Client: The target is eukaryotic cytochrome c oxidase subunit VIb.

Target sequence: MGWFSPSDDKTATKPTSADSIAPNRSQRVRCWEARDALFKCLDANSIIDSMKDKDLVTEKCGKEDVEFRKKCVASWVDYFKKRRVMEYKKEQMLKGLAKEGAVKMDVPLPPPKA

Starting minibinder: QKFSVNTPEEIAFRVNEIVPIMIKKGKENELDPTSEEDKEAALAMAYQVMMEKYGDDLKNEKMMYALLMLIDAAFVREKAIVEAENQ

Predicted structure:
């Protein structure tokens, strides 16, 4: 079964209520812009895990972090921060394998989509 | 398999429980499975649903990564189904 049912008469008007808690497209764009602004600031200050280095984040990137938490629902903030750390650790693992030379690629993870 | 076990089988079971929920939420939010922007929104929504159902288990980074990879694969499958139905 795809995103739409086989019969169009079952696809009523789209839900528009805030109780669905899903951001609309405009809210998502603003959330992602704020995410990108924070992550760019974290990169410039060599901060990888913003959840562990909270005092440093507040000091160096506090404005960006406040905007990110303001523009995105809390669970999405948590998701993006954790995904950033996961992608960094995956990249470091792949670099370690390449550094050992002709070791077989038994466990390379797919490249992250930016 | 009961508590705090991160076996591939337990991860697959939990993903299979979430996939129908995400398909329903995708329809409710009119997400286009052929859109990369909407795929990212679906992944974030999947994480939101998983936090509601499994909270503390997602603290394990391997569990989180495996679930996200499996949800991505399910989304690719849904994209293919939608594209076939549009023909």
């Amino acid at each position: 079964m795809g995103w739409f049912s086989p019969s169009d008469d079952k696809t009523a008007t789209k839900p528009t209520s805030a109780d669905s808690i899903a951001p609309n497209r405009s809210q998502r764009v603003r959330c992602w812009e704020a995410r990108d602004a924070l992550f760019k600031c974290l990169d410039a200050n060599s901060i990888i895990d913003s959840m562990k280095d909270k005092d440093l984040v507040t000091e160096k990137c506090g404005k960006e972090d406040v905007e990110f938490r303001k523009k995105c629902v809390a669970s999405w903030v948590d998701y993006f921060k954790k995904r950033r750390v996961m992608e960094y650790k995956k990249e470091q693992m792949l670099k370690g394998l390449a550094k050992e030379g002709a070791v077989k690629m038994d466990v390379p993870l797919p490249p992250p989509k930016a | 398999q009961k508590f705090s076990v991160n076996t591939p089988e337990e991860i697959a079971f939990r993903v299979n429980e979430i996939v129908p929920i995400m398909i329903k939420k995708g329809k409710e939010n009119e997400l286009d499975p052929t859109s990369e922007e909407d795929k990212e929104a679906a992944l974030a929504m999947a994480y939101q649903v998983m936090m509601e159902k499994y909270g503390d288990d997602l603290k394990n980074e391997k569990m989180m990564y495996a679930l996200l990879m499996l949800i991505d694969a399910a989304f690719v499958r849904e994209k293919a189904i939608v594209e076939a139905e549009n023909q």

All structures and outcomes here are computed predictions, not measurements.

What happens with Glu30Trp in a binder loop, plus Ala44Tyr and Gln48His in helix 2?

Consultant: The predicted effect is about neutral, so the starting design remains the reference, the best so far on which each step builds. Trp30 lies against the target's Ala22 and Pro23, and Tyr44 adds a hydrogen bond to target Ser75. However, His48 gives up glutamine's hydrogen bond to target Trp76, and the binder shifts. The gains and losses may cancel.

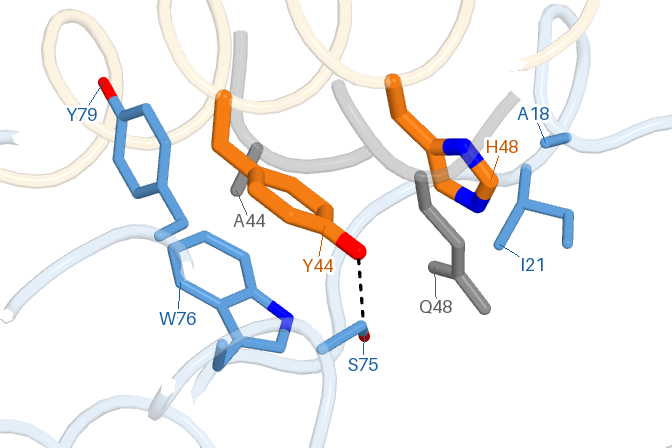
Ala44Tyr and Gln48His near target Ser75, Trp76 and Tyr79, with old side chains gray, new ones orange and target residues blue. These views use one predicted model apiece and draw its polar contacts as dashes; the text counts only contacts that most of the models share.

Client: What about Leu43Lys, in helix 2?

Consultant: This swap has a positive predicted effect and enters the reference. Leucine only grazes the target's Tyr79 and Arg83, while lysine sits near that arginine, a pairing of like charges that would normally repel. The binder also moves, taking its Ala41 off target Arg28. These contacts do not explain the gain.

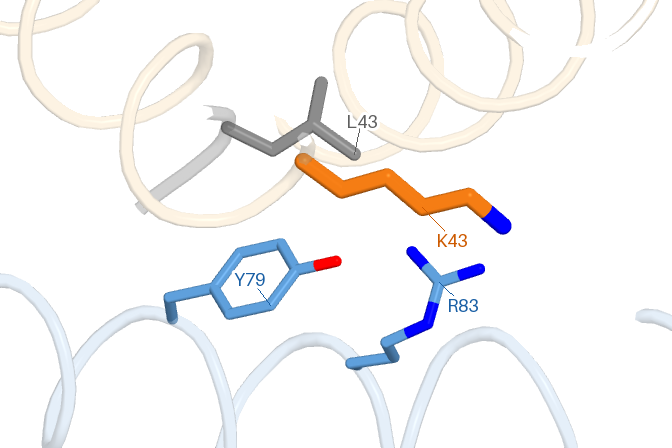
Leu43Lys beside target Tyr79 and Arg83.

Client: And Glu37Asp in helix 2, with Met64Ser and Tyr65Met in helix 3?

Consultant: The predicted effect is strongly positive, and all three are carried forward. Asp37 forms a hydrogen bond to target Trp32, where glutamate simply rests against it. Ser64 likewise adds a hydrogen bond to target Lys82, while Met65 covers the same target residues as tyrosine: Lys82, Val85 and Met86. Short polar side chains may make such bonds with little loss of freedom, but no single swap can take the credit.

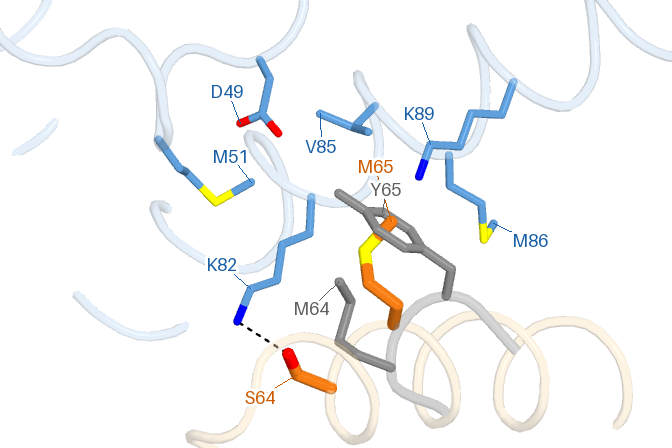
Tyr65Met and Met64Ser with target Lys82, Val85 and Met86.

Client: How does Asn29Tyr, in helix 1, fare?

Consultant: It is roughly neutral in the predictions, and the reference stands. Asparagine skims the target's Ala22, Pro23 and Arg28. Tyrosine reaches far enough to lean on Ala22 and hydrogen-bond to its backbone, yet the closer contact with this loop brings no clear benefit.

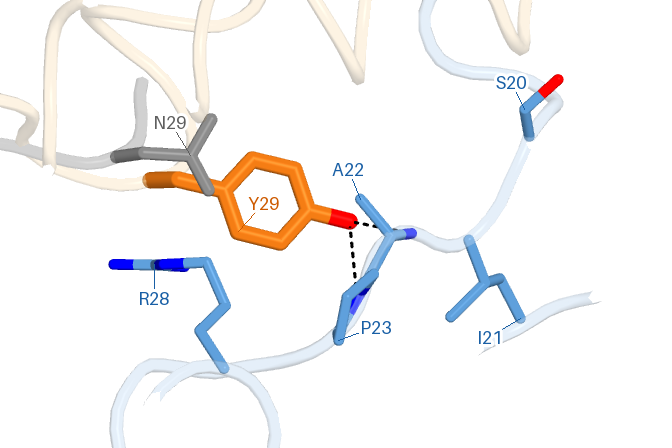
Asn29Tyr near target Ala22, Pro23 and Arg28.

Client: Suppose we combine Leu31Val in the loop, Gln48Met in helix 2 and Asp72Glu in helix 3.

Consultant: That step has a negative predicted effect and is dropped. Met48 still sits against target Ser75 and Trp76, but loses glutamine's hydrogen bonds to Trp76 and the target's Ile21 backbone. Glu72 keeps aspartate's charge without its salt bridges to target Arg83 and Lys90. Binder position 31 makes little contact either way. The lost polar interactions are a likely cause, though their shares cannot be separated.

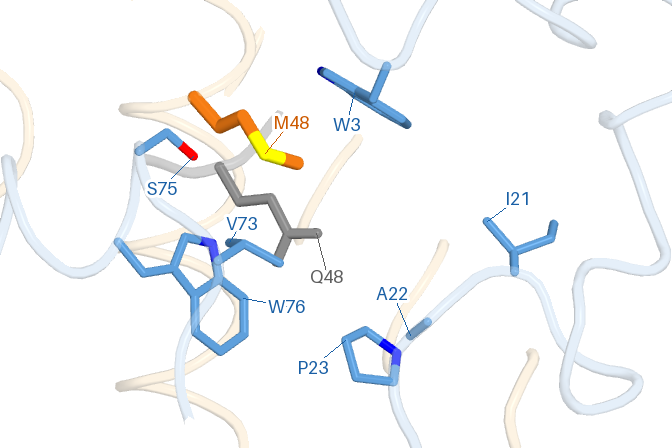
Gln48Met among target Ile21, Ser75 and Trp76.

Client: What does Arg14Phe do in helix 1?

Consultant: Its predicted effect is essentially nil, so arginine stays. Neither side chain has a lasting contact with the target, which probably explains why such different chemistry matters so little.

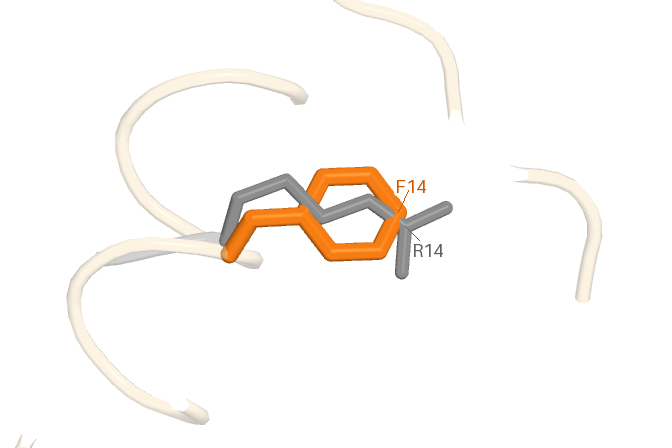
Arg14Phe, with the old binder laid onto the new pose and no target residue near enough to draw.

Client: And Lys25Arg, in the same helix?

Consultant: Here the predicted effect is negative, and lysine is retained. Lys25 donates a hydrogen bond to the backbone of target Ser20, whereas arginine only brushes target Trp3. The binder's Gln48 also loses its bond to the target's Ile21 backbone. Since the charge is unchanged, holding this loop seems to depend on the side chain's length and shape.

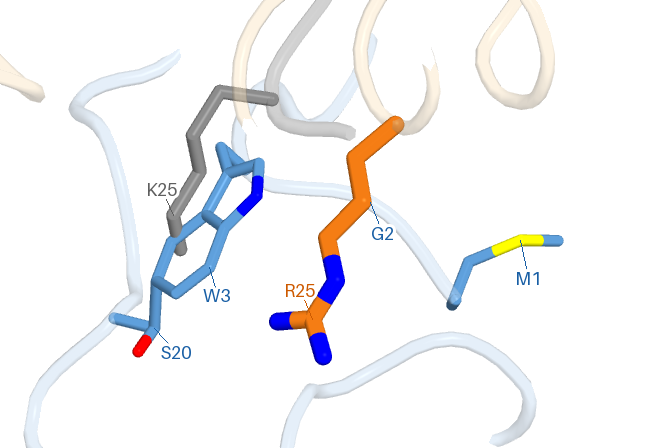
Lys25Arg near target Trp3 and Ser20, with the old binder laid onto the new pose.

Client: What about Lys43Val, in helix 2?

Consultant: The prediction is negative, so the reference keeps Lys43. Valine removes the like-charge pairing with target Arg83 and settles against target Tyr79, so the contacts do not account for the result. One possibility is that valine, branched close to the backbone, suits a helix less well, but that would not explain why lysine also beats leucine.

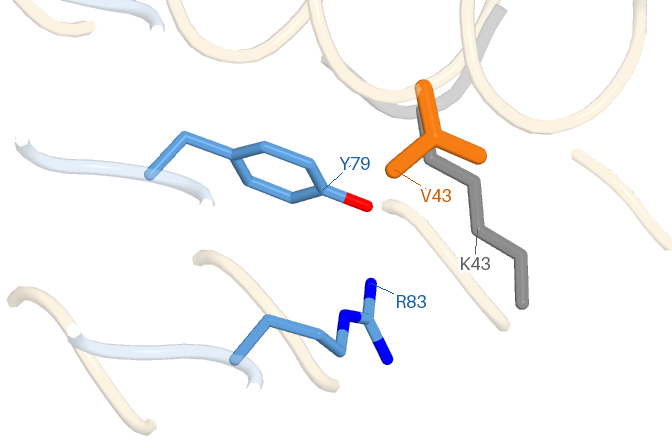
Lys43Val beside target Tyr79 and Arg83.

Client: Take Val19Thr and Asn29Tyr in helix 1, together with Glu40Asp in helix 2.

Consultant: Together they have a positive predicted effect and give a new reference. Asp40 keeps glutamate's contacts with target Trp32 and Phe80 and adds salt bridges to target Arg35 and Arg83, although binder Asp72 loses its own bridge to Arg83. Tyr29 again bonds to the target's Ala22 backbone, and binder position 19 remains out of contact. Nearby, the binder's Lys43 now meets target Tyr79, and its Ala44 meets Phe80.

As Asn29Tyr alone is neutral, a better-placed carboxylate at position 40 is the most plausible explanation, but this step does not isolate it.

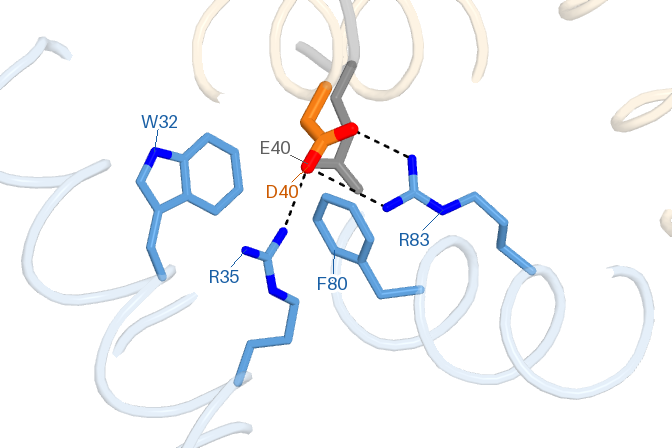
Glu40Asp with target Trp32, Arg35, Phe80 and Arg83.

Client: What if we revert with Tyr29Asn and Lys43Leu, and add Ala44Val in helix 2?

Consultant: The predicted effect is negative, and none is kept. Asn29 loses the bond to target Ala22, and Leu43 hardly reaches target Tyr79. Val44 still touches target Trp76 and Tyr79, but lacks alanine's backbone hydrogen bond to Trp76 and its contact with target Phe80. The binder shifts, and its Asp40 parts from target Arg83. Valine may crowd the aromatic rings, though the reversions could also contribute.

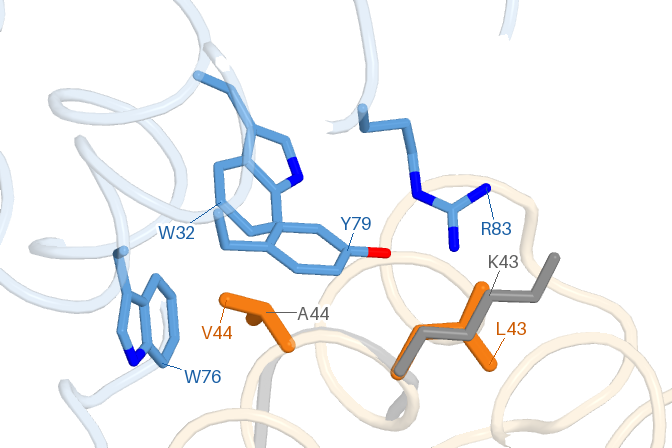
Ala44Val and Lys43Leu near target Trp76, Tyr79 and Arg83, with the old binder laid onto the new pose.

Client: How about Glu30Gln in the loop, with Asp37Ile and Glu52Tyr in helix 2?

Consultant: This combination comes out negative in the predictions, leaving the reference unchanged. Gln30 preserves the backbone hydrogen bond to target Arg25. Ile37 extends contact from target Trp32 to Arg28 and Val29, while Tyr52 loses glutamate's faint touch on target Asp19 and Ser20. As the binder moves, its Lys25 and Tyr29 lose their bonds to the target backbone, and its Asp38 trades target Arg25 for Arg28. Removing three acids may suit this arginine-rich surface poorly.

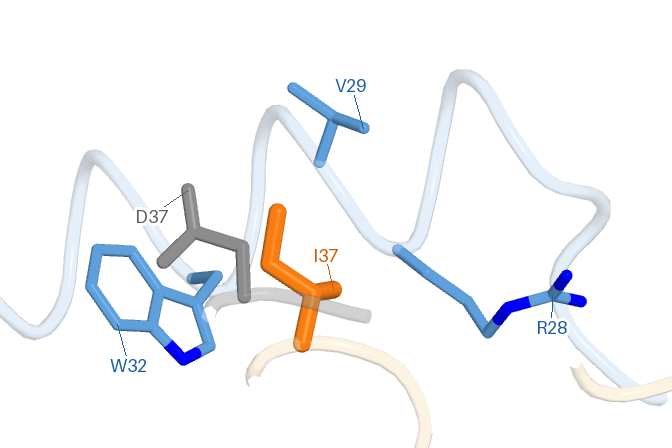
Asp37Ile against target Arg28, Val29 and Trp32.

Client: What comes of Asp40Asn and Lys43Ile in helix 2, plus Leu68Phe in helix 3?

Consultant: A strongly negative predicted effect, so they are set aside. Asn40 is close to aspartate in size but uncharged, and the salt bridges to target Arg35 and Arg83 disappear. Ile43 still contacts target Tyr79, and Phe68 keeps leucine's target partners: Tyr79, Lys82, Arg83 and Met86. The missing charge is the clearest suspect, but the binder also shifts, and branching at 43 or bulk at 68 could play a part.

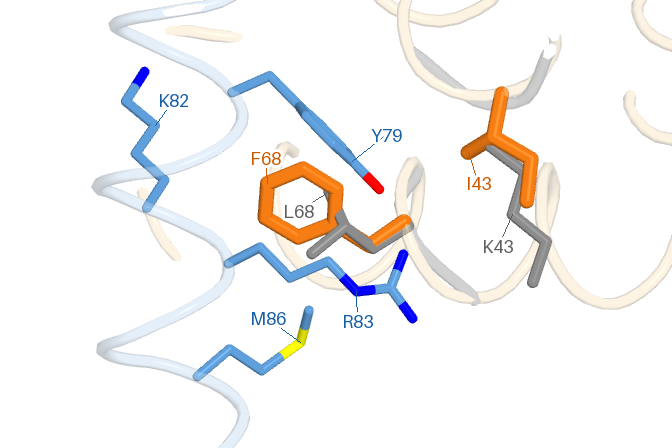
Leu68Phe and Lys43Ile near target Tyr79, Lys82, Arg83 and Met86, with the old binder laid onto the new pose.

Client: And Asp37Tyr and Ala44Ser in helix 2, with Leu68Asn in helix 3?

Consultant: The predicted effect is large and negative, and the reference holds. Asn68 exchanges leucine's broad nonpolar contact for a hydrogen bond to target Arg83. Ser44 hydrogen-bonds to target Trp76 but no longer nestles against that ring or target Phe80. Tyr37 stays on target Trp32 and adds Val29. The binder moves, breaking the bridge from its Asp40 to Arg83. Polar groups at 44 and 68 probably make poor substitutes for hydrophobic packing, although neither is tested alone.

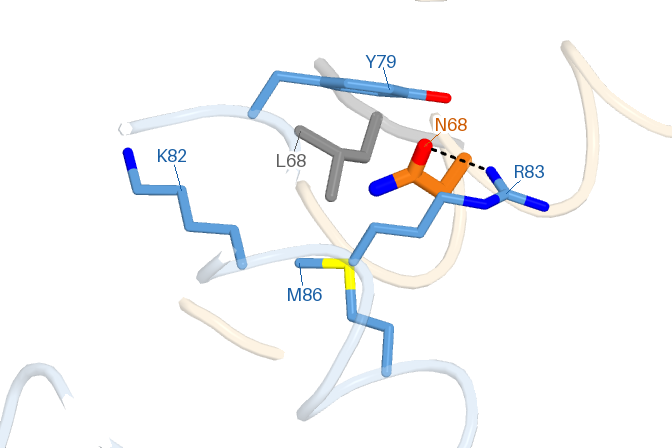
Leu68Asn among target Tyr79, Lys82, Arg83 and Met86.

Client: What does Ser64Trp do in helix 3?

Consultant: Its predicted effect is close to neutral, so serine remains. Tryptophan gives up the hydrogen bond to target Lys82 but spreads across that residue and the target's Met51 and Val85. Elsewhere, binder Glu61 gains a salt bridge to target Lys89, while binder Ala44 loses its bond to target Trp76 and its contact with Phe80. Position 64 appears to have room for bulk without profiting from it.

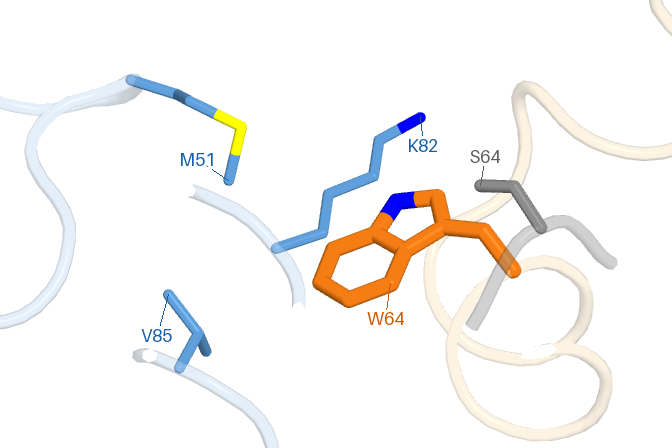
Ser64Trp with target Met51, Lys82 and Val85.

Client: Consider Tyr29Leu in helix 1, with Ala44Pro and Tyr47Lys in helix 2.

Consultant: For these the predicted effect is negative, and they are not adopted. Leu29 touches target Ala22 but has no hydroxyl to bond with it. Pro44 loses the backbone bond to target Trp76 and the contact with Phe80, and proline may strain the helix. Lys47 replaces tyrosine's hydrogen bond to target Asp78 with a salt bridge, but loses contact with target Ser75 and brings positive charge near target Lys82. Any of these could contribute.

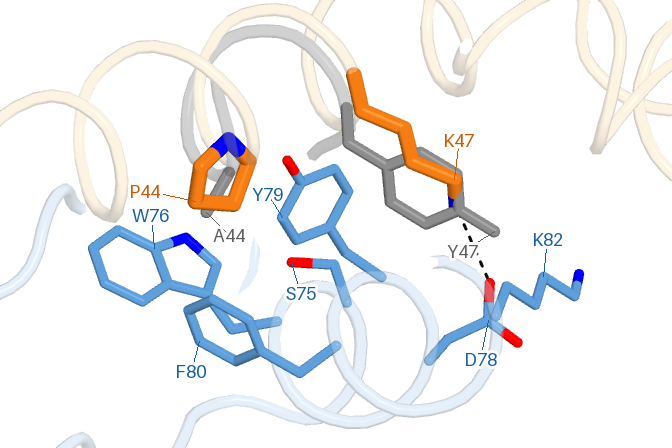
Tyr47Lys and Ala44Pro near target Trp76, Asp78, Tyr79 and Lys82.

Client: What about Tyr29Gln in helix 1, Leu31Trp in the loop and Ala41Leu in helix 2?

Consultant: The predictions show a strongly negative effect, so the reference is unchanged. Gln29 loses the bond to target Ala22, and Trp31 finds no stable partner where leucine grazes target Arg25 and Arg28. Leu41 meets target Arg28 and Trp76 in place of alanine's partner, Trp32. The binder's Lys25 also lets go of target Ser20, and its Ala44 leaves target Phe80. A larger residue at 41 may disturb how helix 2 sits, though the other swaps cloud that inference.

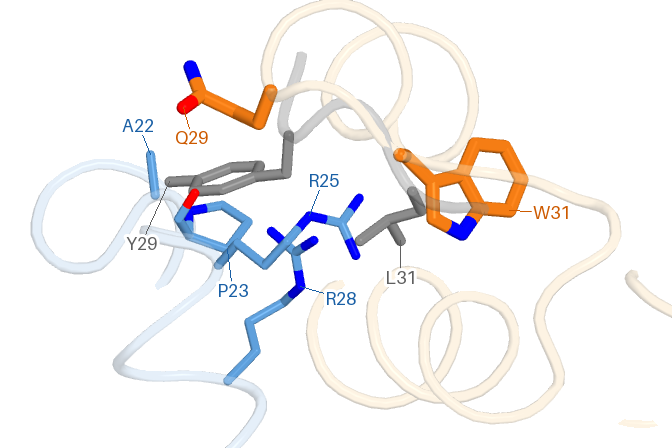
Tyr29Gln and Leu31Trp near target Ala22, Pro23, Arg25 and Arg28, with the old binder laid onto the new pose.

Client: Which design is best overall?

Consultant: The current reference, carrying Val19Thr, Asn29Tyr, Glu37Asp, Glu40Asp, Leu43Lys, Met64Ser and Tyr65Met. Their predicted effect relative to the start is strongly positive, and the interface is modelled with confidence.

Final sequence: QKFSVNTPEEIAFRVNEITPIMIKKGKEYELDPTSEDDKDAAKAMAYQVMMEKYGDDLKNEKMSMALLMLIDAAFVREKAIVEAENQ

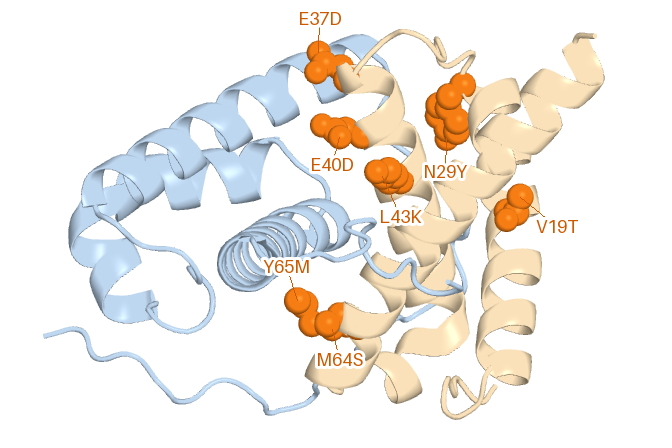
The whole final complex, with the target pale blue, the binder pale orange and side chains that differ from the start as orange spheres.

Client: So what does this target want from a binder?

Consultant: The predictions favor a helix 2 lying close against the target's aromatic Trp32, Trp76, Tyr79 and Phe80, with small alanines at binder positions 41 and 44. They favor acids alongside: Asp37 by target Trp32, Asp38 paired with target Arg25, and Asp40 bridging target Arg35 and Arg83. Lysine is preferred at binder position 43, for unclear reasons.

Hydrogen bonds surround that core. The binder's Lys25, Gln48 and Tyr29 reach the target backbone at Ser20, Ile21 and Ala22 respectively, though Tyr29 alone brings no clear gain, and binder Tyr47 bonds to target Asp78. On helix 3, the favored arrangement has nonpolar Met65 and Leu68 over target Lys82 and Met86, and Asp72 paired with target Lys90. Binder position 64 accepts either serine or tryptophan.

The predictions argue most directly against arginine at binder position 25 and valine at 43. With less certainty, because the swaps come in groups, they also disfavor removing the acids at 37 and 40, enlarging Ala41, putting valine, serine or proline at 44, making 48 nonpolar, or replacing Leu68 with asparagine or phenylalanine.